The target was dynein light chain from Pentapetalae.

Target sequence: MEKKKKGHLSEKEKPVMQDDRIHQRSKGRTQDQSPKEELLRLAATAVSCNIRLRSSDMPVHMQERALRCTRSFLDSSSPNLRPNNTHLARALKKEFDSVYGPAWHCVVGKSFGSFVTHSPGGFLYFSLDSLSVLLFQTVVQLVTEPTRS

Starting antibody Fv, with VH and VL each numbered sequentially: VH: EVQLQESGPSLVKPSQTLSLTCSVTGDSDDMEDWSWIRKFPGNKLEYMGYIFFDGFAVYHPSLKSRISITRDTSKNQHYLQLSSVTTEDTATYYCANIPQGYWGEGTLVTVSA VL: DIVLTQSPATLSVTPGDSVSLSCRASQSQGNFLHWYQQKSHESPRLLIKYTRQRQSGIPSRFSGSGSGTDFTLSINSVETEDFGMYFCQQSFTSPFTFGGGTKLEIK

Backbone model:
């Protein structure tokens, strides 16, 4: 199932890894420690939050926030009530809009297909128990509305 | 609105631990993160680290062995400790919520024998 | 570490001029580039976040543009209160870093 990903990739297994952020991991001995250390920290966060990371194109600190926000939201819910999926999605979208600027979108559900276009660095897909969470950003385009009155 | 204020000693001797407090007043979000930044003589800014709302802290790698950022949510305060200081740690220290753009007034700390 | 190189180091202008401040990154930053203003004896003030998103309360004469490694802060019709230091900051790669600054001063 799993291929151990080595740091310095020649793009054989990840053709979409043209992002400079991804290119920096596993560059020789002197550079491996910083990106590897961040990824290990993220993995530990995922374990502590009981979350499985599925796919990402997002800076590690933002992934950390998403996982911790999700855990906090779920832990603050009544133990006798299942959280509403829309409430979790709204909470994540609202937090990411506030912290990182619009426009973020979030889908929460047990089973869904999806295909989205997102801003570079603005994509995260993860799961917790039977729930899947899709969080992504699109570019906010300012539109000058024609004068109408 | 949200106001931040740094407090602590203005003079610290080499090899001692620098300890600063950031006090937050006003309407703050319970999911906010809090950062420490310092400005050296000559206008060089360094992002030292931050603490998530749940107490998890992330540090600049060059400071990791001697920095600690903690919080006390009941007092609405967060703390910076920097151990084994040298004269090169002389700077103005700021606490901030970077995404919301809130910054404290800054406090100058001089490390001198 | 990501190096942010700001140019020019000093920019001398007359109020009413329009100016552009440059920030060049040693690696691509996507849109994770922010601009601050700092006047003497004041704290940094966030102007633009995520390349082009103006912070609430910032005058519309400030705008940001760019992508990847080349970023620009533009000030249309500089006002007297705009003189001071300007810093760019990246939040793409840990550790986060600041540029060396551009001083905007009266001619």
């Amino acid at each position: 199932m799993e291929k151990k990903k080595k740091g310095h990739l020649s793009e054989k297994e990840k053709p979409v890894m043209q992002d400079d952020r991804i290119h920096q991991r596993s560059k020789g001995r002197t550079q491996d420690q910083s990106p590897k250390e961040e990824l290990l920290r993220l993995a530990a966060t995922a374990v502590s939050c009981n979350i499985r990371l599925r796919s990402s194109d997002m800076p590690v600190h933002m992934q950390e926030r998403a996982l911790r926000c999700t855990r906090s939201f779920l832990d603050s819910s009544s133990p006798n009530l299942r959280p509403n999926n829309t409430h979790l999605a709204r909470a994540l979208k609202k937090e990411f809009d506030s912290v990182y600027g619009p426009a973020w979108h979030c889908v929460v559900g047990k089973s869904f297909g999806s295909f989205v276009t997102h801003s570079p660095g603005g994509f995260l897909y993860f799961s917790l128990d039977s729930l899947s969470v899709l969080l992504f950003q699109t570019v906010v385009q300012l539109v000058t509305e024609p004068t109408r009155s | 609105e949200v106001q931040l204020q740094e407090s602590g000693p203005s003079l610290v001797k080499p090899s001692q631990t620098l300890s600063l407090t950031c006090s937050v007043t006003g309407d703050s979000d319970d999911m906010e993160d809090w950062s420490w930044i310092r400005k050296f003589p000559g206008n060089k800014l360094e992002y030292m680290g931050y603490i998530f709302f749940d107490g998890f802290a992330v540090y600049h790698p060059s400071l990791k062995s001697r920095i600690s950022i903690t919080r006390d949510t009941s007092k609405n305060q967060h703390y910076l400790q920097l151990s084994s200081v040298t004269t090169e740690d002389t700077a103005t220290y700021y606490c901030a919520n970077i995404p919301q753009g809130y910054w404290g007034e800054g406090t100058l700390v001089t490390v001198s024998a | 570490d990501i190096v942010l190189t700001q140019s020019p180091a000093t920019l001398s202008v007359t109020p009413g001029d329009s100016v552009s401040l440059s920030c060049r990154a040693s690696q691509s930053q996507g849109n994770f580039l922010h601009w601050y203003q700092q006047k003497s004896h004041e704290s940094p003030r966030l102007l633009i976040k995520y390349t082009r998103q103006r912070q609430s309360g910032i005058p519309s004469r400030f705008s940001g543009s760019g992508s990847g490694t080349d970023f620009t802060l533009s000030i249309n019709s500089v006002e007297t209160e705009d003189f001071g230091m300007y810093f760019c900051q990246q939040s793409f790669t840990s550790p986060f870093t600041f540029g060396g600054g551009t001083k905007l001063e009266i001619k």

All structures and binding outcomes described here were computed predictions, not measurements.

## Mutant 1: VH position 54

Given VH Asp54 to Glu, the model expected greatly diminished binding. The aspartate had lain against target Arg68 and formed a salt bridge with it, whereas the mutant could not be placed reliably on the target. Glutamate keeps the charge and adds one methylene, which suggested that the reach of the side chain mattered here.

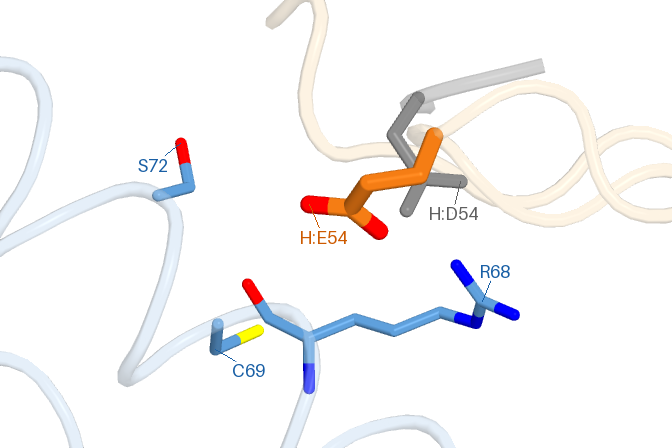
VH Asp54 to Glu, overlaid on the earlier pose near target Arg68, Cys69 and Ser72, with the old side chain gray, the new one orange and target residues blue. Throughout, dashed lines are the polar contacts of just the one model drawn; the text follows the consensus of the predictions, so the two can differ.

## Mutant 2: VH position 31

The VH Met31 to Phe substitution left predicted affinity about the same. Methionine had only grazed target Arg65, Cys69 and Glu95. In a shifted pose, phenylalanine rested against Glu95 and made a backbone hydrogen bond to Arg65. These closer contacts brought no clear benefit, and the starting design was retained.

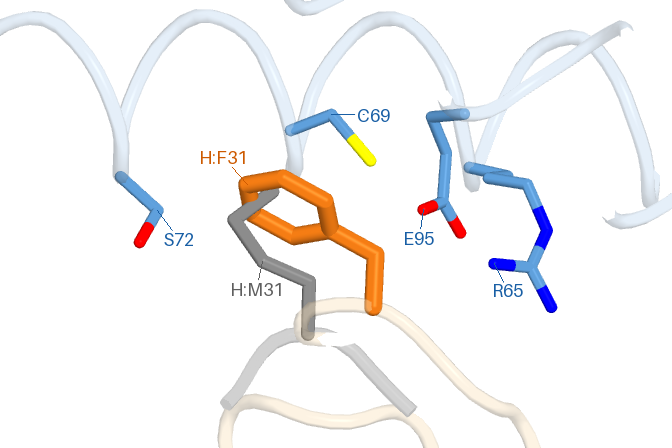
VH Met31 to Phe, with target Arg65, Cys69, Ser72 and Glu95.

## Mutant 3: VH position 54

Following VH Asp54 to Tyr, the antibody was predicted to bind far more weakly. No dependable pose emerged. Tyrosine is bulky and neutral, so it could not replace the salt bridge to target Arg68. Together with the glutamate result, this pointed to a need for both short length and negative charge, and Asp54 stayed.

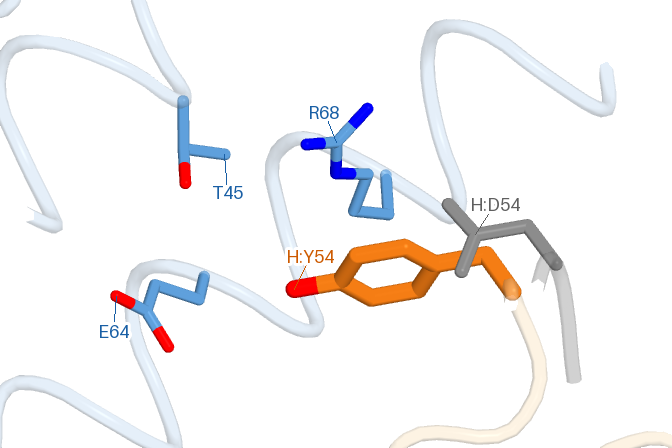
VH Asp54 to Tyr, with target Thr45, Glu64 and Arg68.

## Mutant 4: VL positions 32, 93 and 94

Computed binding for VL Phe32 to Tyr, Thr93 to Leu and Ser94 to Thr was essentially unaltered. VL Phe32 had sat against target Pro59, Met62 and Gly121. As the pose moved, tyrosine kept Met62, reached target Tyr100 and hydrogen-bonded to target Gln137. VL Leu93 met Pro59, where threonine had lacked a steady partner. VL Thr94 turned a faint contact with target Glu38 into a hydrogen bond and leaned on target His61. Gains and losses may have cancelled, and the set was not kept.

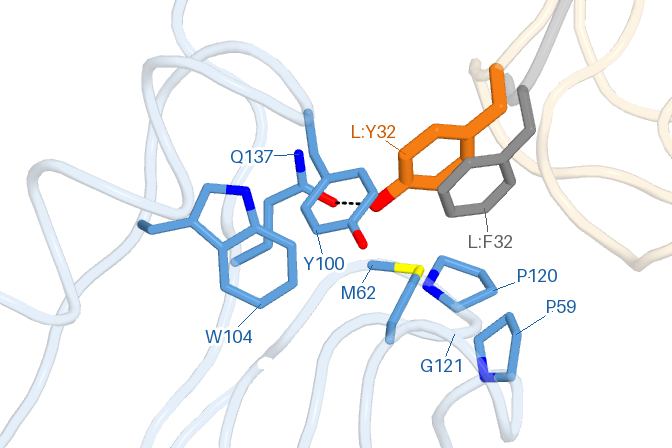
VL Phe32 to Tyr, with target residues including Pro59, Met62, Tyr100, Gly121 and Gln137.

## Mutant 5: VH position 52

Against the best design so far, VH Phe52 to Asp was modelled as much weaker and was discarded. The ring had lain across target Glu64, Arg65 and Arg68, and without it the model found no convincing arrangement. An acid might look attractive beside two arginines, but their long side chains also offer a packing surface. Aspartate probably gave up that packing and may have been repelled by Glu64.

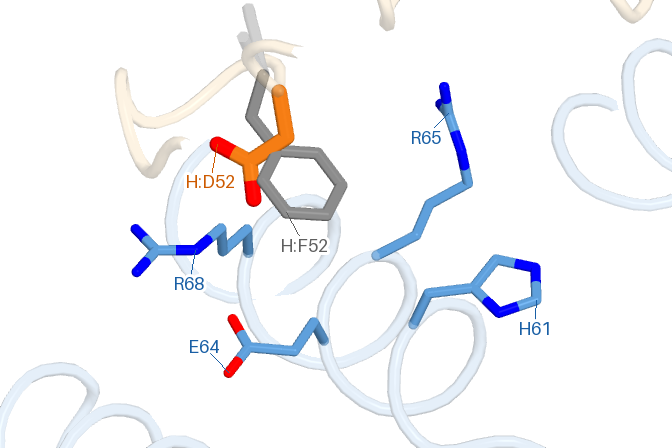
VH Phe52 to Asp, overlaid on the earlier pose with target His61, Glu64, Arg65 and Arg68.

## Mutant 6: VL position 93

Given VL Thr93 to Ser, the model expected improved binding. Threonine had made no consistent contact, and serine only brushed target Glu38, so the local contacts explained little. The pose shifted, however, and VH Met31 settled against target Glu95. Removing a methyl group may have let the whole antibody sit better. This mutant became the best design so far.

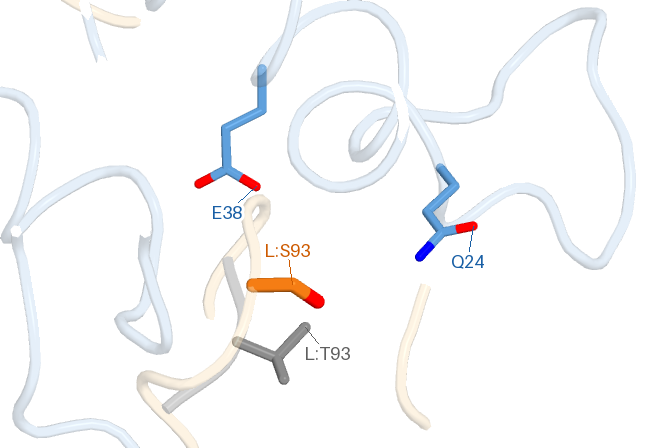
VL Thr93 to Ser, with target Gln24 and Glu38.

## Mutant 7: VH position 31

On this new background, the VH Met31 to Phe substitution had little effect on predicted affinity. Methionine by now lay against target Cys69 and Glu95, with a backbone hydrogen bond to target Arg65. Phenylalanine preserved all but the Cys69 contact, while VH Phe56 lost its packing against target Glu64. The ring again offered no evident advantage, and methionine remained.

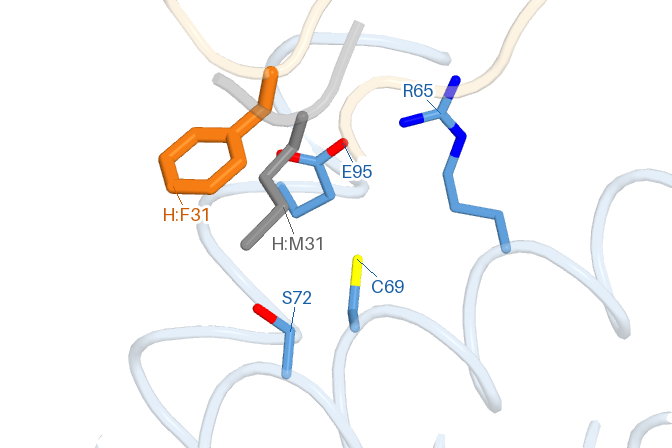
VH Met31 to Phe, beside target Arg65, Cys69, Ser72 and Glu95.

## Mutant 8: VL position 50

Following VL Tyr50 to Ile, the antibody was predicted to bind more weakly. The tyrosine had rested against target Tyr100, whereas isoleucine found no lasting partner. The altered pose added a backbone hydrogen bond from VL Ser91 to target His61 and brought VL Phe92 onto target Pro59, but VH Met31 lost its packing with target Glu95. The new contacts apparently did not make up for the losses, so Tyr50 was kept.

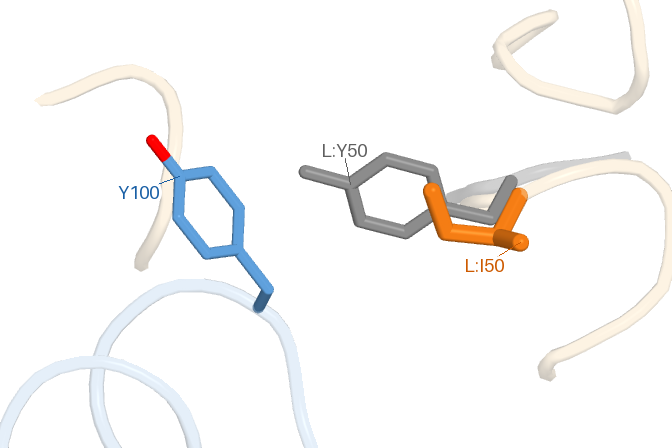
VL Tyr50 to Ile, with target Tyr100.

## Mutant 9: VL position 96

Computed binding for VL Phe96 to Thr was far weaker. Phenylalanine had pressed against target His61, and the mutant had no trustworthy pose. A small, polar threonine probably could not fill the space beside the histidine ring, although it might also have disturbed the antibody's own packing. Phe96 was retained.

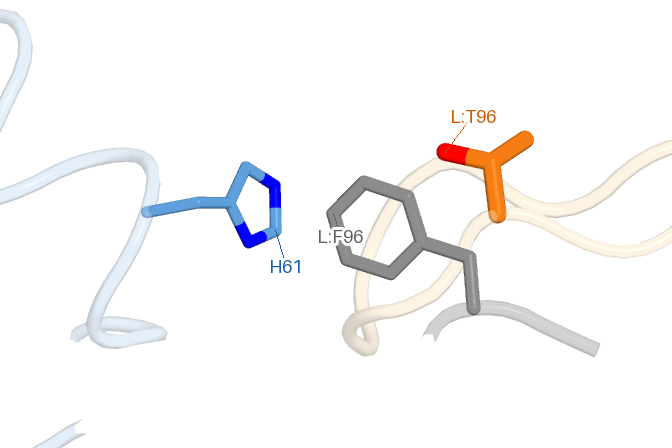
VL Phe96 to Thr, with target His61.

## Mutant 10: VH positions 50 and 56, VL position 32

Compared with the best design so far, VH Tyr50 to Phe, VH Phe56 to Asn and VL Phe32 to Asn together gave much weaker predicted binding. VH Tyr50 had only skimmed target His61, but VH Phe56 had covered target Arg41, Glu64 and Arg68, and VL Phe32 had covered target Pro59, Met62 and Gly121. The mutant could not be positioned with confidence and was dropped. Trading two rings for small amides plausibly cost packing, though no single substitution could be blamed.

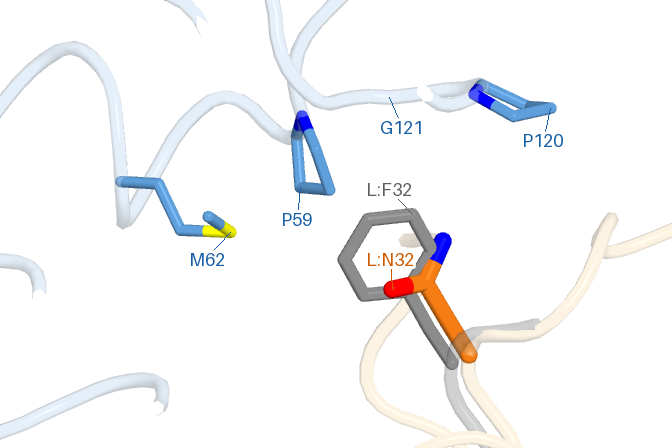
VL Phe32 to Asn, overlaid on the earlier pose with target Pro59, Met62, Pro120 and Gly121.

## Mutant 11: VH positions 33, 53 and 54

Given VH Asp33 to Gly, Phe53 to Asp and Asp54 to Glu, the model expected sharply diminished binding. The original aspartates had formed salt bridges with target Arg65 and Arg68, respectively, while the ring had lain along target Arg68, Cys69 and Ser72. No reliable complex emerged, and the set was rejected. Because Asp54 to Glu had been very damaging alone, this result said little about the other two.

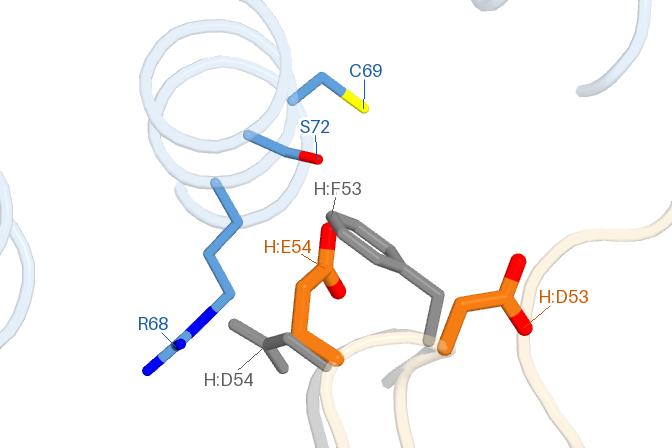
VH Phe53 to Asp and Asp54 to Glu, overlaid on the earlier pose with target Arg68, Cys69 and Ser72.

## Mutant 12: VH position 99

The VH Pro99 to Phe substitution boosted predicted affinity. Proline, in CDR-H3, had reached only target Val99. Phenylalanine kept that contact and extended to target His61 and Tyr100. A large, flat side chain seemed well suited to this patch of aliphatic and aromatic surface, and it was carried forward alongside VL Ser93.

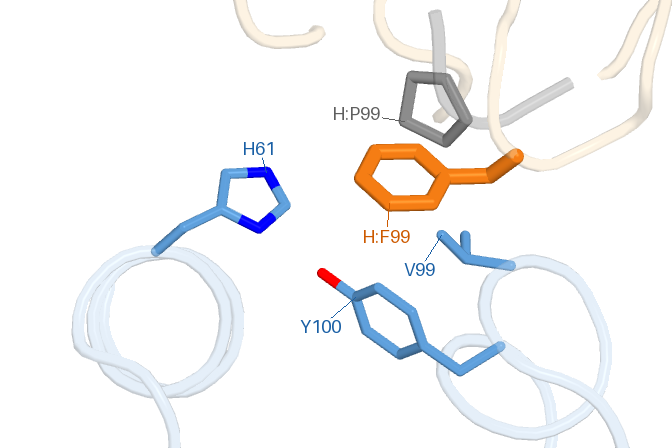
VH Pro99 to Phe, with target His61, Val99 and Tyr100.

## Mutant 13: VL positions 29 and 53

Following VL Gln29 to Val and Gln53 to Arg, the antibody was predicted to bind more strongly. Neither residue at position 29 engaged the target consistently. Gln53 had by now lost its initial hydrogen bond to the backbone of target Pro102, and arginine restored that link, perhaps through its longer reach. The pose also moved, and VH Met31 stopped packing against target Glu95. Both substitutions were kept, with their separate contributions unknown.

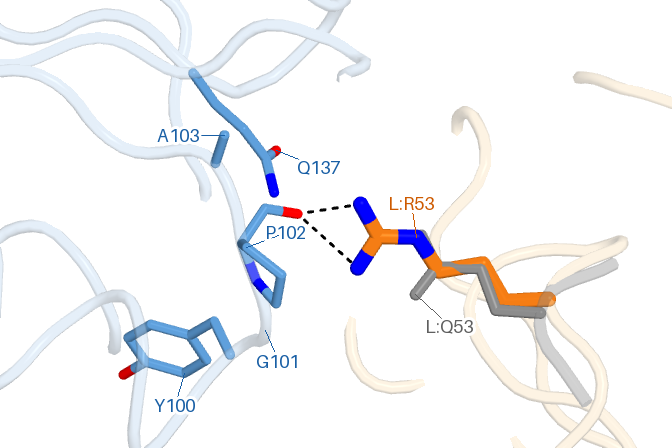
VL Gln53 to Arg, with target Tyr100, Gly101, Pro102, Ala103 and Gln137.

## Mutant 14: VH position 56, VL positions 53 and 94

Computed binding for VH Phe56 to Gly, VL Arg53 to Gln and VL Ser94 to Thr was roughly unchanged. Glycine gave up the ring's packing against target Arg41 and Arg68, and glutamine lost the bond to target Pro102. Threonine kept serine's hydrogen bonds to target Glu38, though not its packing, and added one to Arg41.

In the shifted pose, VH Met31 met target Cys69 and Glu95, VH Asp29 approached the like-charged Glu95, and VH Gln100 lost its bond to the backbone of target Ser98. These effects may have balanced out, and the mutant was not adopted.

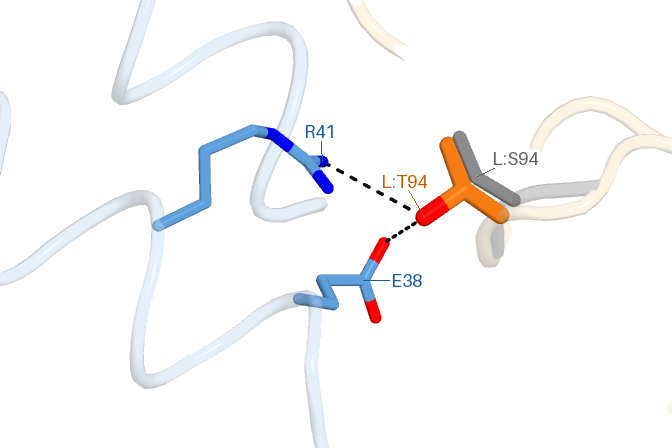
VL Ser94 to Thr, with target Glu38 and Arg41.

## Mutant 15: VH position 99

Against the best design so far, VH Phe99 to Leu was modelled as weaker. Leucine held on to target Tyr100 but not to His61 or Val99, and a change of pose put VH Asp29 near target Glu95. With both proline and leucine faring worse than phenylalanine, this site seemed to need the breadth of a ring as well as hydrophobicity. Phe99 stayed.

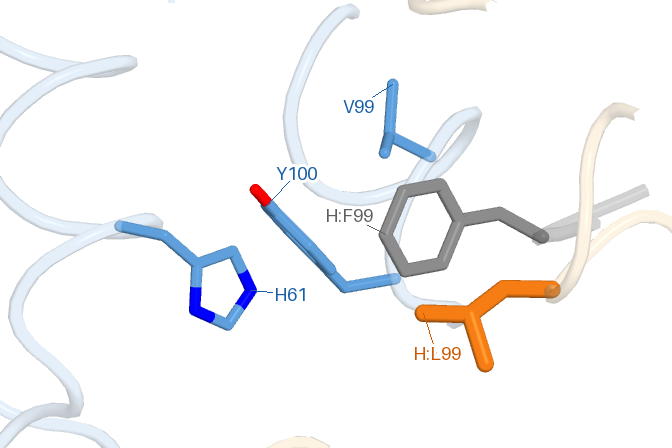
VH Phe99 to Leu, with target His61, Val99 and Tyr100.

## Mutant 16: VH position 33, VL position 93

Given VH Asp33 to Asn and VL Ser93 to Gly, the model expected diminished binding. Asparagine reduced the salt bridge with target Arg65 to a hydrogen bond, and glycine lost the hydrogen bond that serine by then made to target Glu38. The pose shifted, bringing VH Met31 against target Glu95 and VH Asp29 close to that same acid. Either weakened polar contact could have accounted for the decline, and neither substitution was kept.

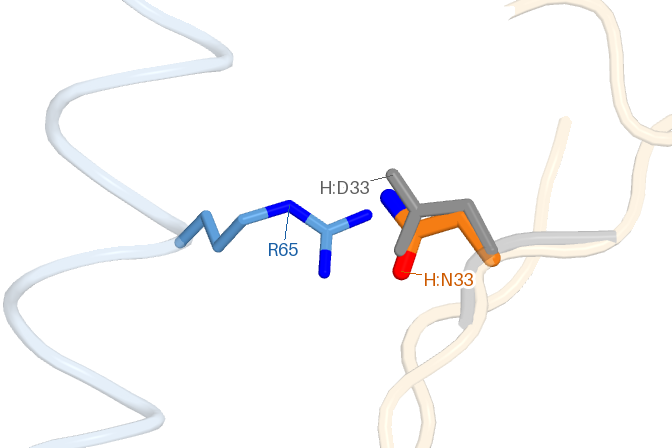
VH Asp33 to Asn beside target Arg65, with the earlier antibody overlaid on the new pose.

## Mutant 17: VH positions 56, 57 and 100

Together, VH Phe56 to Gly, Ala57 to Thr and Gln100 to Lys raised predicted affinity. Glycine left only a glancing contact with target Arg68 where the ring had covered Arg41 and Arg68. Threonine just reached target Arg41, whereas alanine had had no regular partner. Glutamine had bonded to the backbone of target Ser98, while lysine hydrogen-bonded to Ser98 and lay along both it and target Val99.

The pose adjusted so that VH Met31 nestled against target Cys69 and Phe73, although VH Asp29 came near target Glu95. The added packing may have outweighed that repulsion and the lost ring, but no substitution could be credited alone. All three were kept.

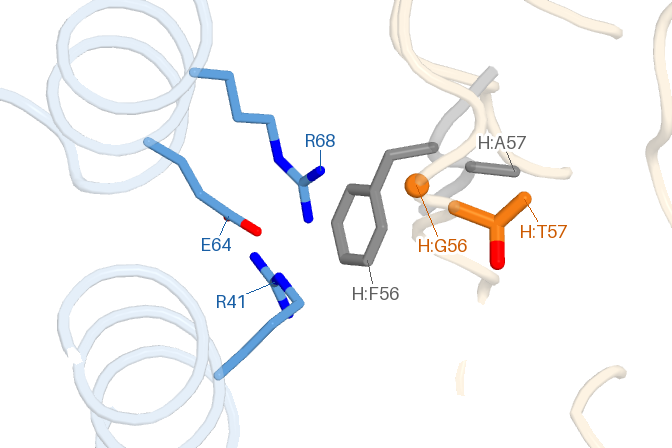
VH Phe56 to Gly and Ala57 to Thr, with target Arg41, Glu64 and Arg68.

## The final design

Mutant 17 was the best design overall, with a confidently modelled interface and far stronger predicted binding than the start. It carried VH Phe56 to Gly, Ala57 to Thr, Pro99 to Phe and Gln100 to Lys, together with VL Gln29 to Val, Gln53 to Arg and Thr93 to Ser.

Final sequence: VH: EVQLQESGPSLVKPSQTLSLTCSVTGDSDDMEDWSWIRKFPGNKLEYMGYIFFDGGTVYHPSLKSRISITRDTSKNQHYLQLSSVTTEDTATYYCANIFKGYWGEGTLVTVSA VL: DIVLTQSPATLSVTPGDSVSLSCRASQSVGNFLHWYQQKSHESPRLLIKYTRRRQSGIPSRFSGSGSGTDFTLSINSVETEDFGMYFCQQSFSSPFTFGGGTKLEIK

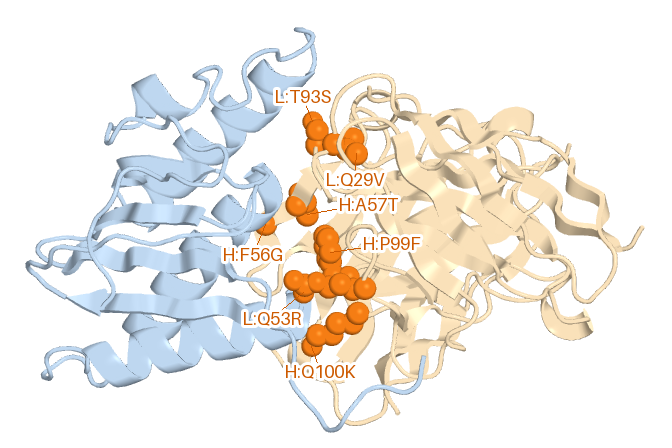
The whole final complex, with the target pale blue, the antibody pale orange and the side chains that differ from the start shown as orange spheres.

## What this target wanted from a binder

The predictions favored short acids and aromatic rings along the target helix bearing Arg65 and Arg68. VH Asp54 and Phe52 had the clearest support, since replacing either alone was very costly. VH Asp33 and Phe53 engaged the same helix but were changed only in combinations. At VH position 31, phenylalanine offered nothing over methionine.

Around target His61, Val99 and Tyr100, the predictions favored rings at VH Phe99, VL Phe96 and VL Tyr50. VL Phe32 covered the neighboring target Pro59 and Met62, and serine was preferred to threonine at VL position 93, near target Glu38. Long basic side chains at VH position 100 and VL position 53 reached target Ser98 and Pro102, respectively, though each arrived in a group and its own value remained uncertain. The ring at VH position 56 could be spared, at least alongside other substitutions.

The changes to avoid, according to the predictions, were lengthening or neutralizing VH Asp54, exchanging the central rings for smaller aliphatic or polar side chains, and weakening the polar contacts to target Arg65 and Glu38 together.